Mutating an antibody Fv against a Chloroflexales DUF4926 protein

The starting design was an antibody Fv, a pair of heavy and light variable domains, modelled against a DUF4926 domain-containing protein from Chloroflexales. Every structure and binding outcome here came from computation, and none from experiment.

Target sequence, possibly one domain of the full protein: MNVEDMLPKYRHGDRVRIDPSVETLPALPSYQGVIIEAIPSHAEQRMGYNLQIDGDIRQARRWFFYEDQLTLVSS

Starting design: VH: QVQLQESGPGLVAPSQSLSITCTVSGFSLTSKGVNWVRQPPGKGLEWLGMITRDGNTNYNSALKSRLSISKDNSKSQVFLKMNSLHTDDTARYYCARNHPLQMDYWGQGTTLTVSS VL: DIVLTQSPASLSASVGETVTITCRASGNINLILAWYQQKQGKSPQLLVYYADQLADGVPSRFSGSGSGTQYSLKINSLQPDDFGSYYCQHDYSLPLTFGGGTKLEIK

Residues are numbered sequentially along each chain, without an antibody numbering scheme.

At the start, CDR-H2 lay against a target loop and the adjoining strand. Heavy Met50 packed on target Ala43 and heavy Thr52 on target Glu44. Heavy Asp54 formed a salt bridge with target Arg46, and heavy Arg53, despite lying against that like charge, formed one with target Asp68. In CDR-H3, heavy Pro100 and Leu101 covered target Ile39, Phe64 and Tyr66.

Light Tyr50 hydrogen-bonded to target Glu37 and Asn50, light Gln53 to the backbone of target Ala60 and Arg62, and CDR-L3 rested on target His42. Each round was built on and compared with the baseline, the best design up to that point.

1. The first round combined heavy p.Thr52Ile, p.Asn98His and p.Pro100Asn with light p.Ala55Glu. Heavy Thr52 had packed on target Glu44, heavy Asn98 had grazed target Glu44 and Tyr66, and heavy Pro100 had packed on target Phe64 and Tyr66. Light Ala55 had no lasting contact. Predicted affinity rose sharply, and this variant became the baseline. Heavy Ile52 packed on both target Glu44 and Gln45, while heavy His98 and Asn56 hydrogen-bonded to those two residues respectively. Heavy Asn100 stayed on target Phe64, and light Glu55 remained out of contact. A closer fit around target Glu44 and Gln45 may have outweighed losses such as the heavy Asp54 salt bridge, but no single mutation could be credited.

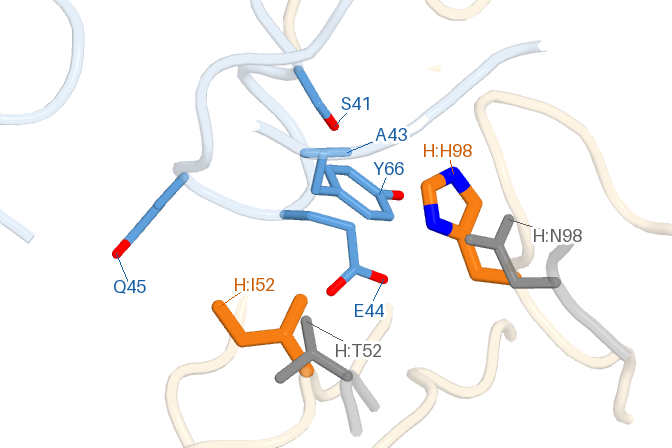
Heavy p.Thr52Ile and p.Asn98His near target Glu44, Gln45 and Tyr66, with old side chains in gray, new ones in orange and target residues in blue. The close-ups each come from a single predicted structure, whose polar contacts are dashed; some don't hold up in repeat predictions, and the text doesn't count them.

2. Heavy p.Ile52Glu placed an acid where isoleucine had packed on target Glu44 and Gln45. The computed verdict was strongly destabilizing for binding, and the baseline stood. The variant had no reliable pose to inspect. A carboxylate beside target Glu44 would probably be repelled, and would be costly to shield from water.

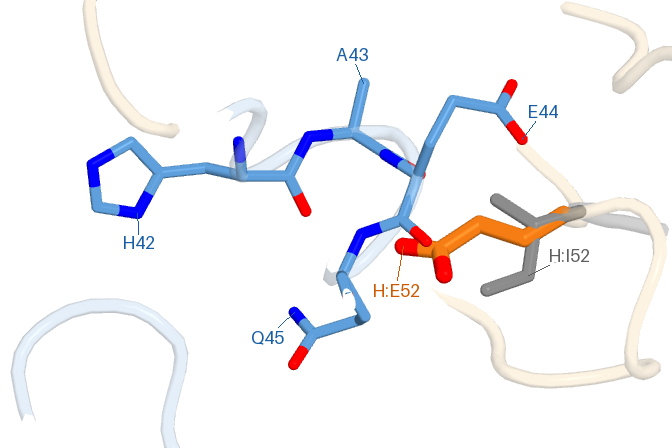
Heavy p.Ile52Glu with target His42, Ala43, Glu44 and Gln45.

3. Light p.Ser93Arg lengthened a CDR-L3 residue that had only brushed target His42. The predicted consequence was preserved binding, and the mutation was not kept. Light Arg93 packed on target His42, and heavy Asp54 regained its salt bridge with target Arg46. The cost of restraining a long, flexible side chain may have offset these contacts.

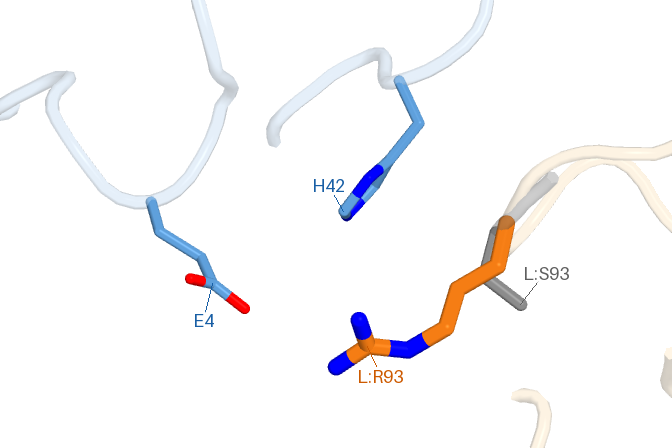
Light p.Ser93Arg with target Glu4 and His42.

4. Heavy p.Ile52Phe, p.Asp54Ile and p.Leu101Gln came together with light p.Asp56Met. Heavy Ile52 had packed on target Glu44 and Gln45, and heavy Leu101 on target Phe64. Heavy Asp54 had no stable partner, and light Asp56 had skimmed target Leu25. Afterwards the binder was predicted to bind far more loosely, and all four were dropped. It could not be placed with confidence. Crowding at heavy position 52 and added polarity against target Phe64 were plausible causes, though neither was isolated.

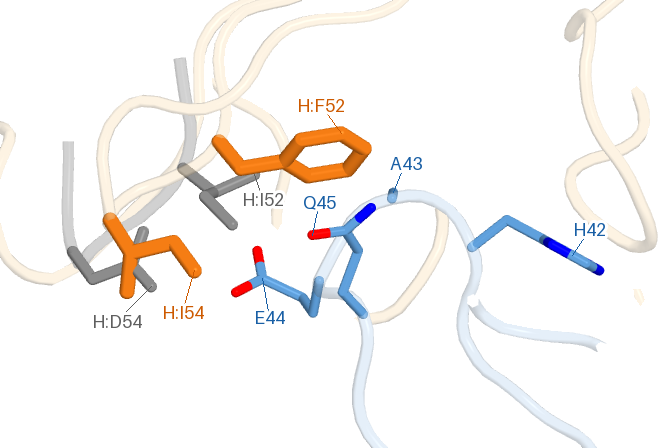
Heavy p.Ile52Phe and p.Asp54Ile with target His42, Ala43, Glu44 and Gln45.

5. Light p.Asp56Leu made a CDR-L2 residue nonpolar where it had lightly touched target Leu25. Predicted affinity held steady, so the baseline was unchanged. The new leucine did pack on target Leu25, a chemically suitable partner, but the contact was probably too peripheral to matter.

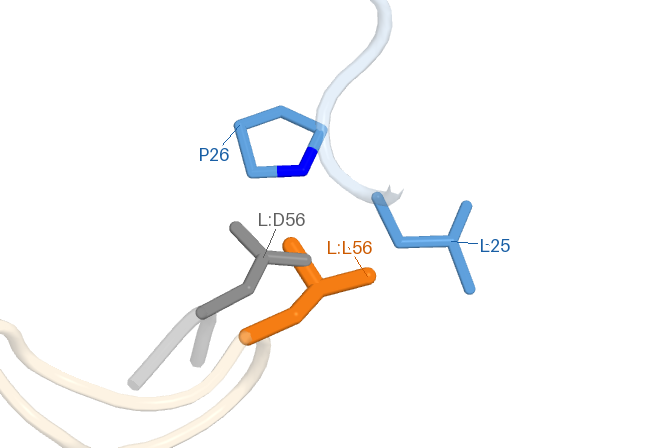
Light p.Asp56Leu with target Leu25 and Pro26.

6. Light p.Leu31Lys replaced a CDR-L1 leucine that had been in marginal contact with target Arg62. The mutation was computed to be stabilizing for binding and entered the baseline. Light Lys31 made no persistent contact, and light Tyr50 stopped packing on target Arg62, so the contacts did not explain the gain. Lysine may simply have suited a water-exposed position better.

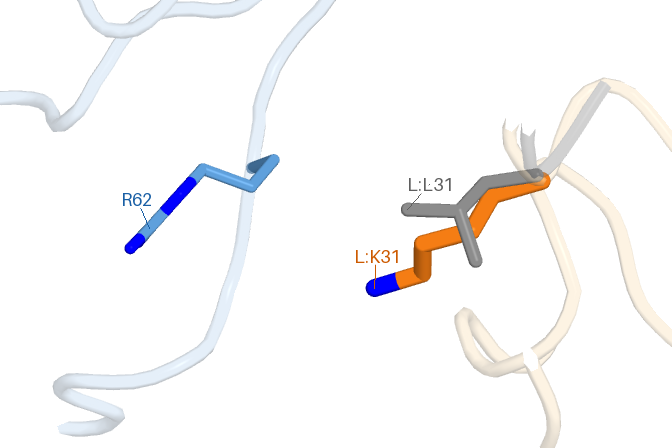
Light p.Leu31Lys with target Arg62.

7. Heavy p.Gly33Ala was joined by light p.Glu55Ala, p.Tyr92Leu and p.Leu94Val. Heavy Gly33 had grazed target Glu44, and light Glu55 had no steady contact. Light Tyr92 had brushed target His42, while light Leu94 had packed on target His42 and Ala43. The predicted consequence was greatly weakened binding, and the set was discarded. Heavy Ala33 packed on target Glu44, light Ala55 stayed out of contact, and light Leu92 still only brushed target His42. The shorter light Val94 kept target Ala43 but lost His42. That loss, or a methyl group crowding target Glu44, could have contributed.

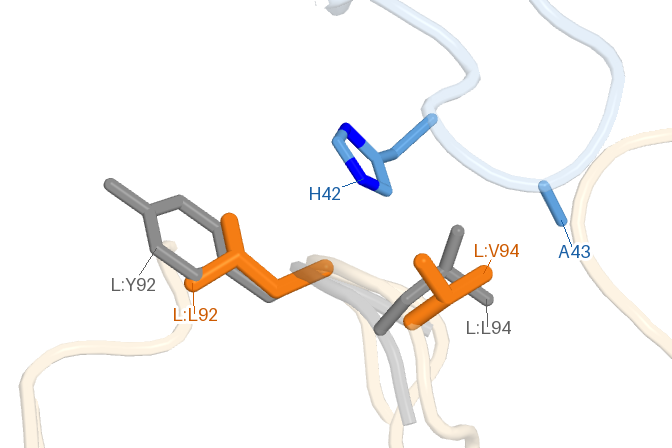
Light p.Leu94Val and p.Tyr92Leu with target His42 and Ala43.

8. Heavy p.Ile52His put a polar ring in place of the isoleucine lying on target Glu44 and Gln45. With it, the binder was expected to bind much more loosely, and isoleucine stayed. No dependable pose emerged. Histidine could hydrogen-bond to target Glu44 from heavy position 98, but its flat ring probably fitted poorly in the space that isoleucine filled.

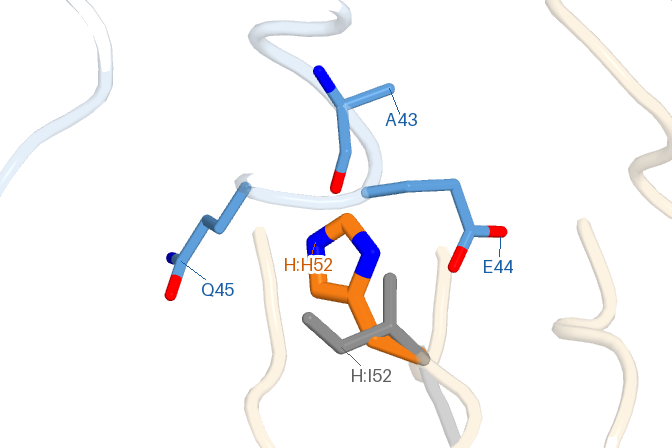
Heavy p.Ile52His, laid onto the earlier design's pose, with target Ala43, Glu44 and Gln45.

9. Heavy p.Ile52Leu exchanged the same isoleucine, packed on target Glu44 and Gln45, for its isomer. Modelled affinity fell steeply, and the baseline remained. Leucine packed on target Ala43 and Glu44 but no longer on Gln45. The hydrogen bonds from heavy Asn56 and His98 disappeared, while heavy Arg53 stopped packing on target Arg46 and formed a salt bridge with target Glu44. CDR-L3 also gained contacts with target His42. Since the isomers differ in where they branch, the position seemed to demand a particular shape as well as hydrophobicity.

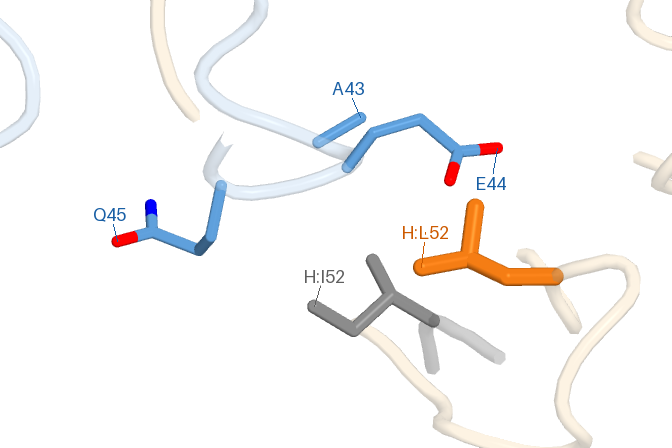
Heavy p.Ile52Leu with target Ala43, Glu44 and Gln45.

10. Heavy p.Leu101Val shortened the CDR-H3 residue that had packed on target Ser41 and Phe64. The prediction was strongly destabilizing for binding, so leucine was retained. Valine made only glancing contact with target Ile39. Heavy Ile52 and Asn56 lost target Gln45, and heavy His98 lost its hydrogen bond to target Glu44. New contacts from heavy Arg53 and light Tyr49 and Tyr50 did not compensate. Valine was probably too short to reach target Phe64, unsettling the neighbouring loops.

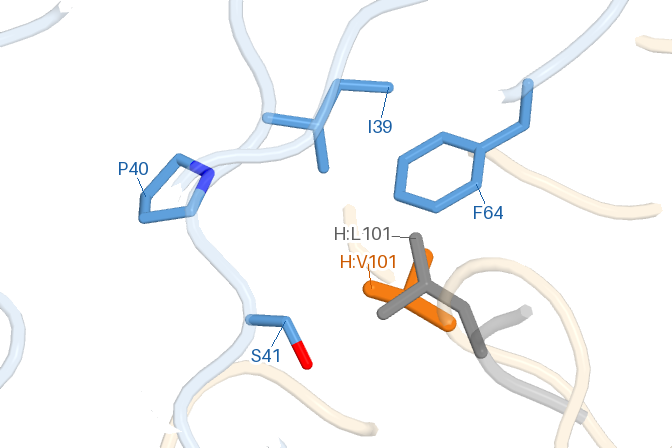
Heavy p.Leu101Val with target Ile39, Pro40, Ser41 and Phe64.

11. Heavy p.Leu101Ser substituted a small polar residue for the same leucine on target Ser41 and Phe64. The expected consequence was much weaker binding, and the baseline was kept. The pose was too uncertain to read. Serine presumably offered neither the reach nor the nonpolar surface to cover the target's aromatic ring.

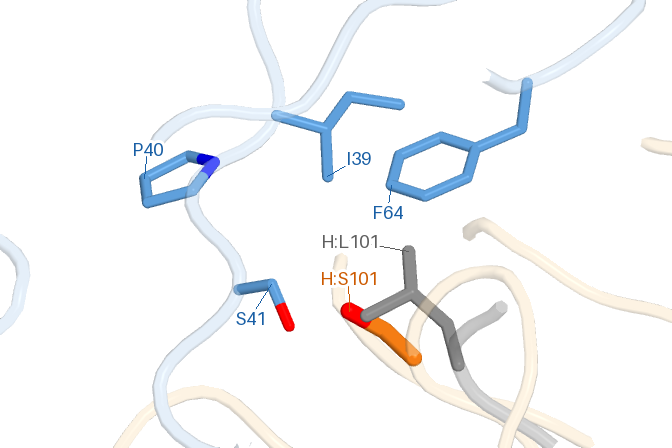
Heavy p.Leu101Ser with target Ile39, Pro40, Ser41 and Phe64.

12. Heavy p.Met50Ile altered a CDR-H2 residue that had packed on target Ala43. After this mutation the binder was predicted to bind tighter, and the variant became the baseline. Heavy Ile50 itself only skimmed target Ala43 and Glu44. However, the backbone of heavy Gly33 now hydrogen-bonded to target Glu44, and light Asn30 bonded to target Glu37. The more compact side chain may have let the target loop settle closer.

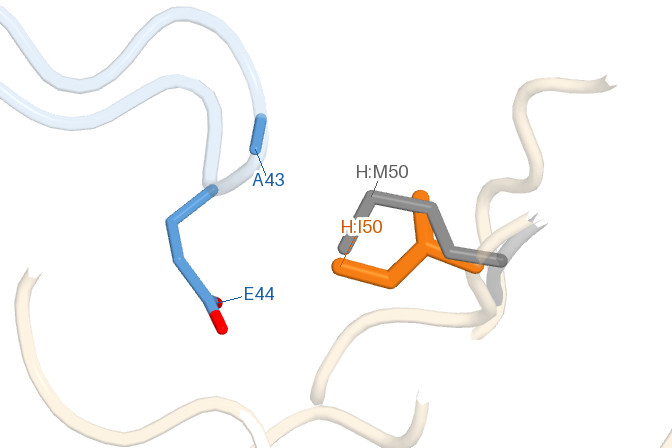
Heavy p.Met50Ile with target Ala43 and Glu44.

13. Heavy p.Ile52Val and p.Leu101Ile were combined with light p.Tyr49Glu and p.Ser93Leu. Heavy Ile52 had packed on target Glu44 and Gln45, and heavy Leu101 on target Ser41 and Phe64. Light Tyr49, in the framework, had no lasting contact, and light Ser93 had grazed target His42. Predicted affinity dropped a long way, and none was carried forward. The pose shifted, with heavy Val52 on target Ala43 and Glu44 and heavy Ile101 on target Phe64 alone. Light Leu93 packed on target His42, while light Glu49 had no partner. Salt bridges formed from heavy Arg53 to target Glu44 and from light Asp56 to target Arg58, but heavy Gly33 and Asn56 lost their hydrogen bonds. Losing target Gln45 echoed round 9, although the cause could not be assigned to one mutation.

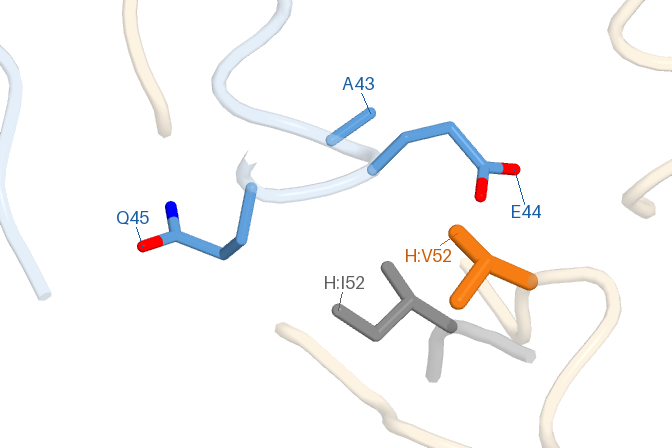
Heavy p.Ile52Val with target Ala43, Glu44 and Gln45.

14. Heavy p.Ser31Arg added a positive charge in CDR-H1, where serine had faintly touched target Arg46. It was computed to be neutral for binding and was not adopted. The arginine touched target Arg46 just as faintly, and probably had enough room in solvent to avoid the like charge.

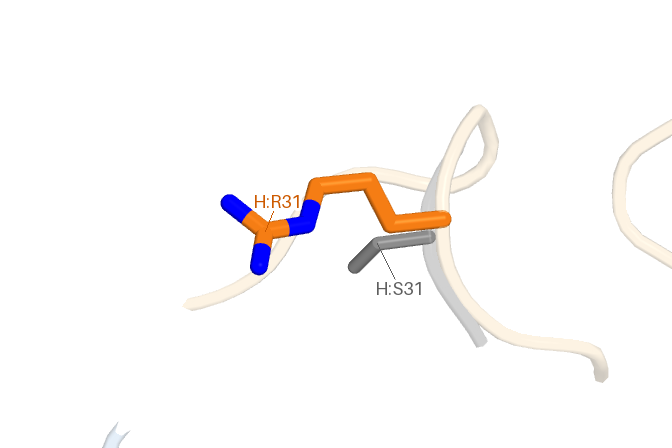
Heavy p.Ser31Arg, with no target residue near enough to be drawn.

15. Heavy p.Gly33His and p.Leu101Trp accompanied light p.Gln53Tyr and p.Asp56Ser. Heavy Gly33 had bonded through its backbone to target Glu44, and heavy Leu101 had packed on target Ser41 and Phe64. Light Gln53 had bonded to the backbone of target Ala60 and Arg62, and light Asp56 had rested on target Pro26. The modelled consequence was severely weakened binding, leaving the baseline in place. No trustworthy pose resulted. Three bulky rings at close contact points may have overfilled the interface, but their separate effects were unknown.

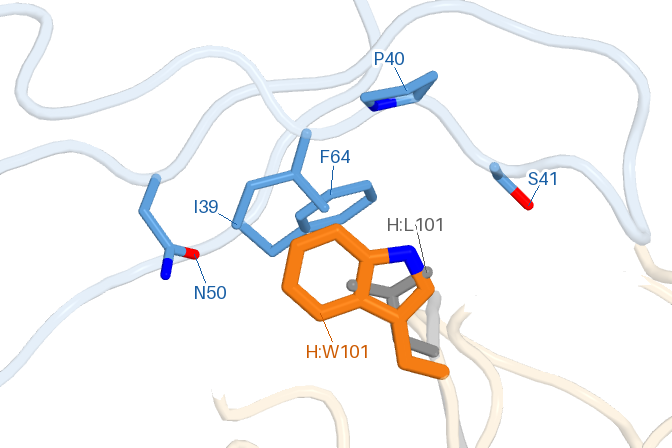
Heavy p.Leu101Trp, laid onto the earlier design's pose, with target Ile39, Ser41, Asn50 and Phe64.

16. Heavy p.Ile52Tyr and p.His98Val were paired with light p.Tyr49Glu and p.Leu94Ser. Heavy Ile52 had packed on target Glu44 and Gln45, heavy His98 had hydrogen-bonded to target Glu44, and light Leu94 had covered target His42 and Ala43. Light Tyr49 had no stable contact. The resulting binder was expected to bind far more loosely and was set aside. Its placement was uncertain, perhaps because three supports for the same target loop had changed at once.

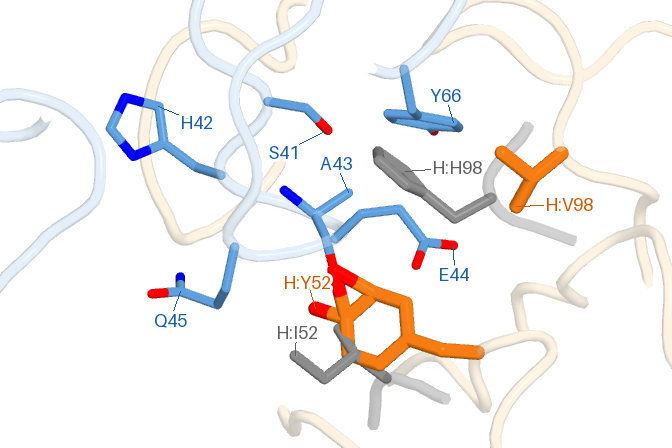
Heavy p.Ile52Tyr and p.His98Val with target His42, Ala43, Glu44, Gln45 and Tyr66.

17. Heavy p.Leu101Tyr brought an aromatic ring to the position where leucine had packed on target Ser41 and Phe64. Predicted affinity fell, though less steeply than with valine or serine, and leucine stayed. Tyrosine kept both contacts, packed on target Ile39 and hydrogen-bonded to its backbone. Heavy Asn100 and light Tyr50 gained contacts too, so the contacts did not account for the decline. The larger ring may have carried a cost in strain or in burying its hydroxyl.

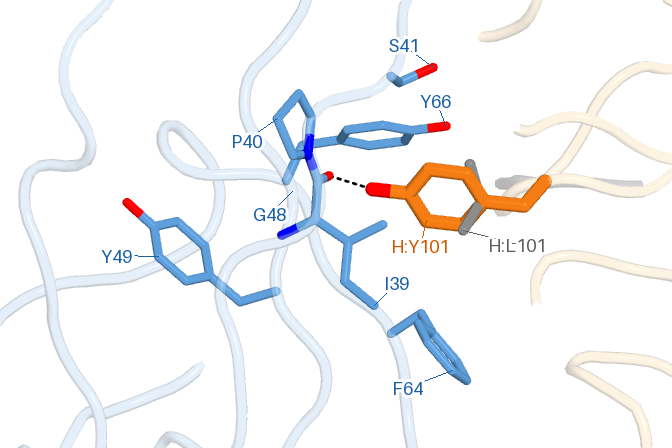
Heavy p.Leu101Tyr with target Ile39, Ser41, Phe64 and Tyr66.

The best design overall was the baseline from round 12, predicted to bind far better than the start and with a confidently modelled interface. It carried heavy p.Met50Ile, p.Thr52Ile, p.Asn98His and p.Pro100Asn, and light p.Leu31Lys and p.Ala55Glu.

Final design: VH: QVQLQESGPGLVAPSQSLSITCTVSGFSLTSKGVNWVRQPPGKGLEWLGIIIRDGNTNYNSALKSRLSISKDNSKSQVFLKMNSLHTDDTARYYCARHHNLQMDYWGQGTTLTVSS VL: DIVLTQSPASLSASVGETVTITCRASGNINKILAWYQQKQGKSPQLLVYYADQLEDGVPSRFSGSGSGTQYSLKINSLQPDDFGSYYCQHDYSLPLTFGGGTKLEIK

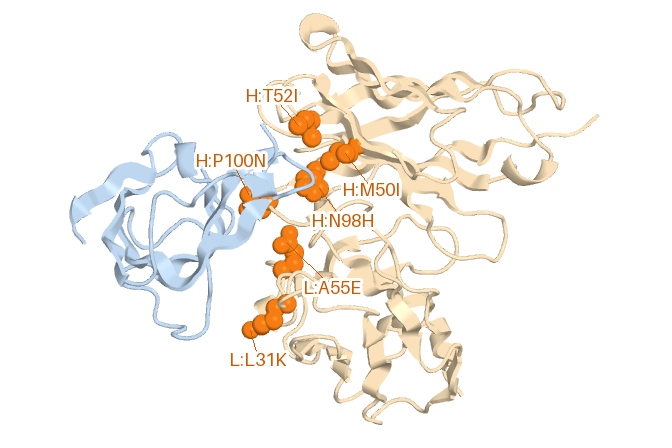
The final complex, with the target in pale blue, the binder in pale orange and side chains that differ from the start as orange spheres.

Against this target, the predictions favored a precise fit around target Glu44 and Gln45. That meant isoleucine at heavy position 52, with hydrogen bonds from heavy His98 and the heavy Gly33 backbone to target Glu44, and from heavy Asn56 to target Gln45. Nearby, isoleucine was preferred to methionine at heavy position 50. Target Ser41 and Phe64 were best served by the medium-sized, nonpolar leucine at heavy position 101, with heavy Asn100 alongside. Heavy Arg53 kept its salt bridge to target Asp68.

In the light chain, the favored design had hydrogen-bonding side chains at positions 30 and 50 for target Glu37, and at 53 for the backbone of target Ala60 and Arg62. Light Ile32 and Tyr50 covered target Ile39, and light Leu94 covered target His42 and Ala43, though these roles were not tested singly. Lysine was preferred to leucine at light position 31, without a direct contact.

The predictions argued against acids, rings and even leucine at heavy position 52, and against shrinking or enlarging heavy Leu101. Extra packing at light positions 56 and 93 brought no clear gain, and new salt bridges did not rescue variants that had lost their hold on target Gln45.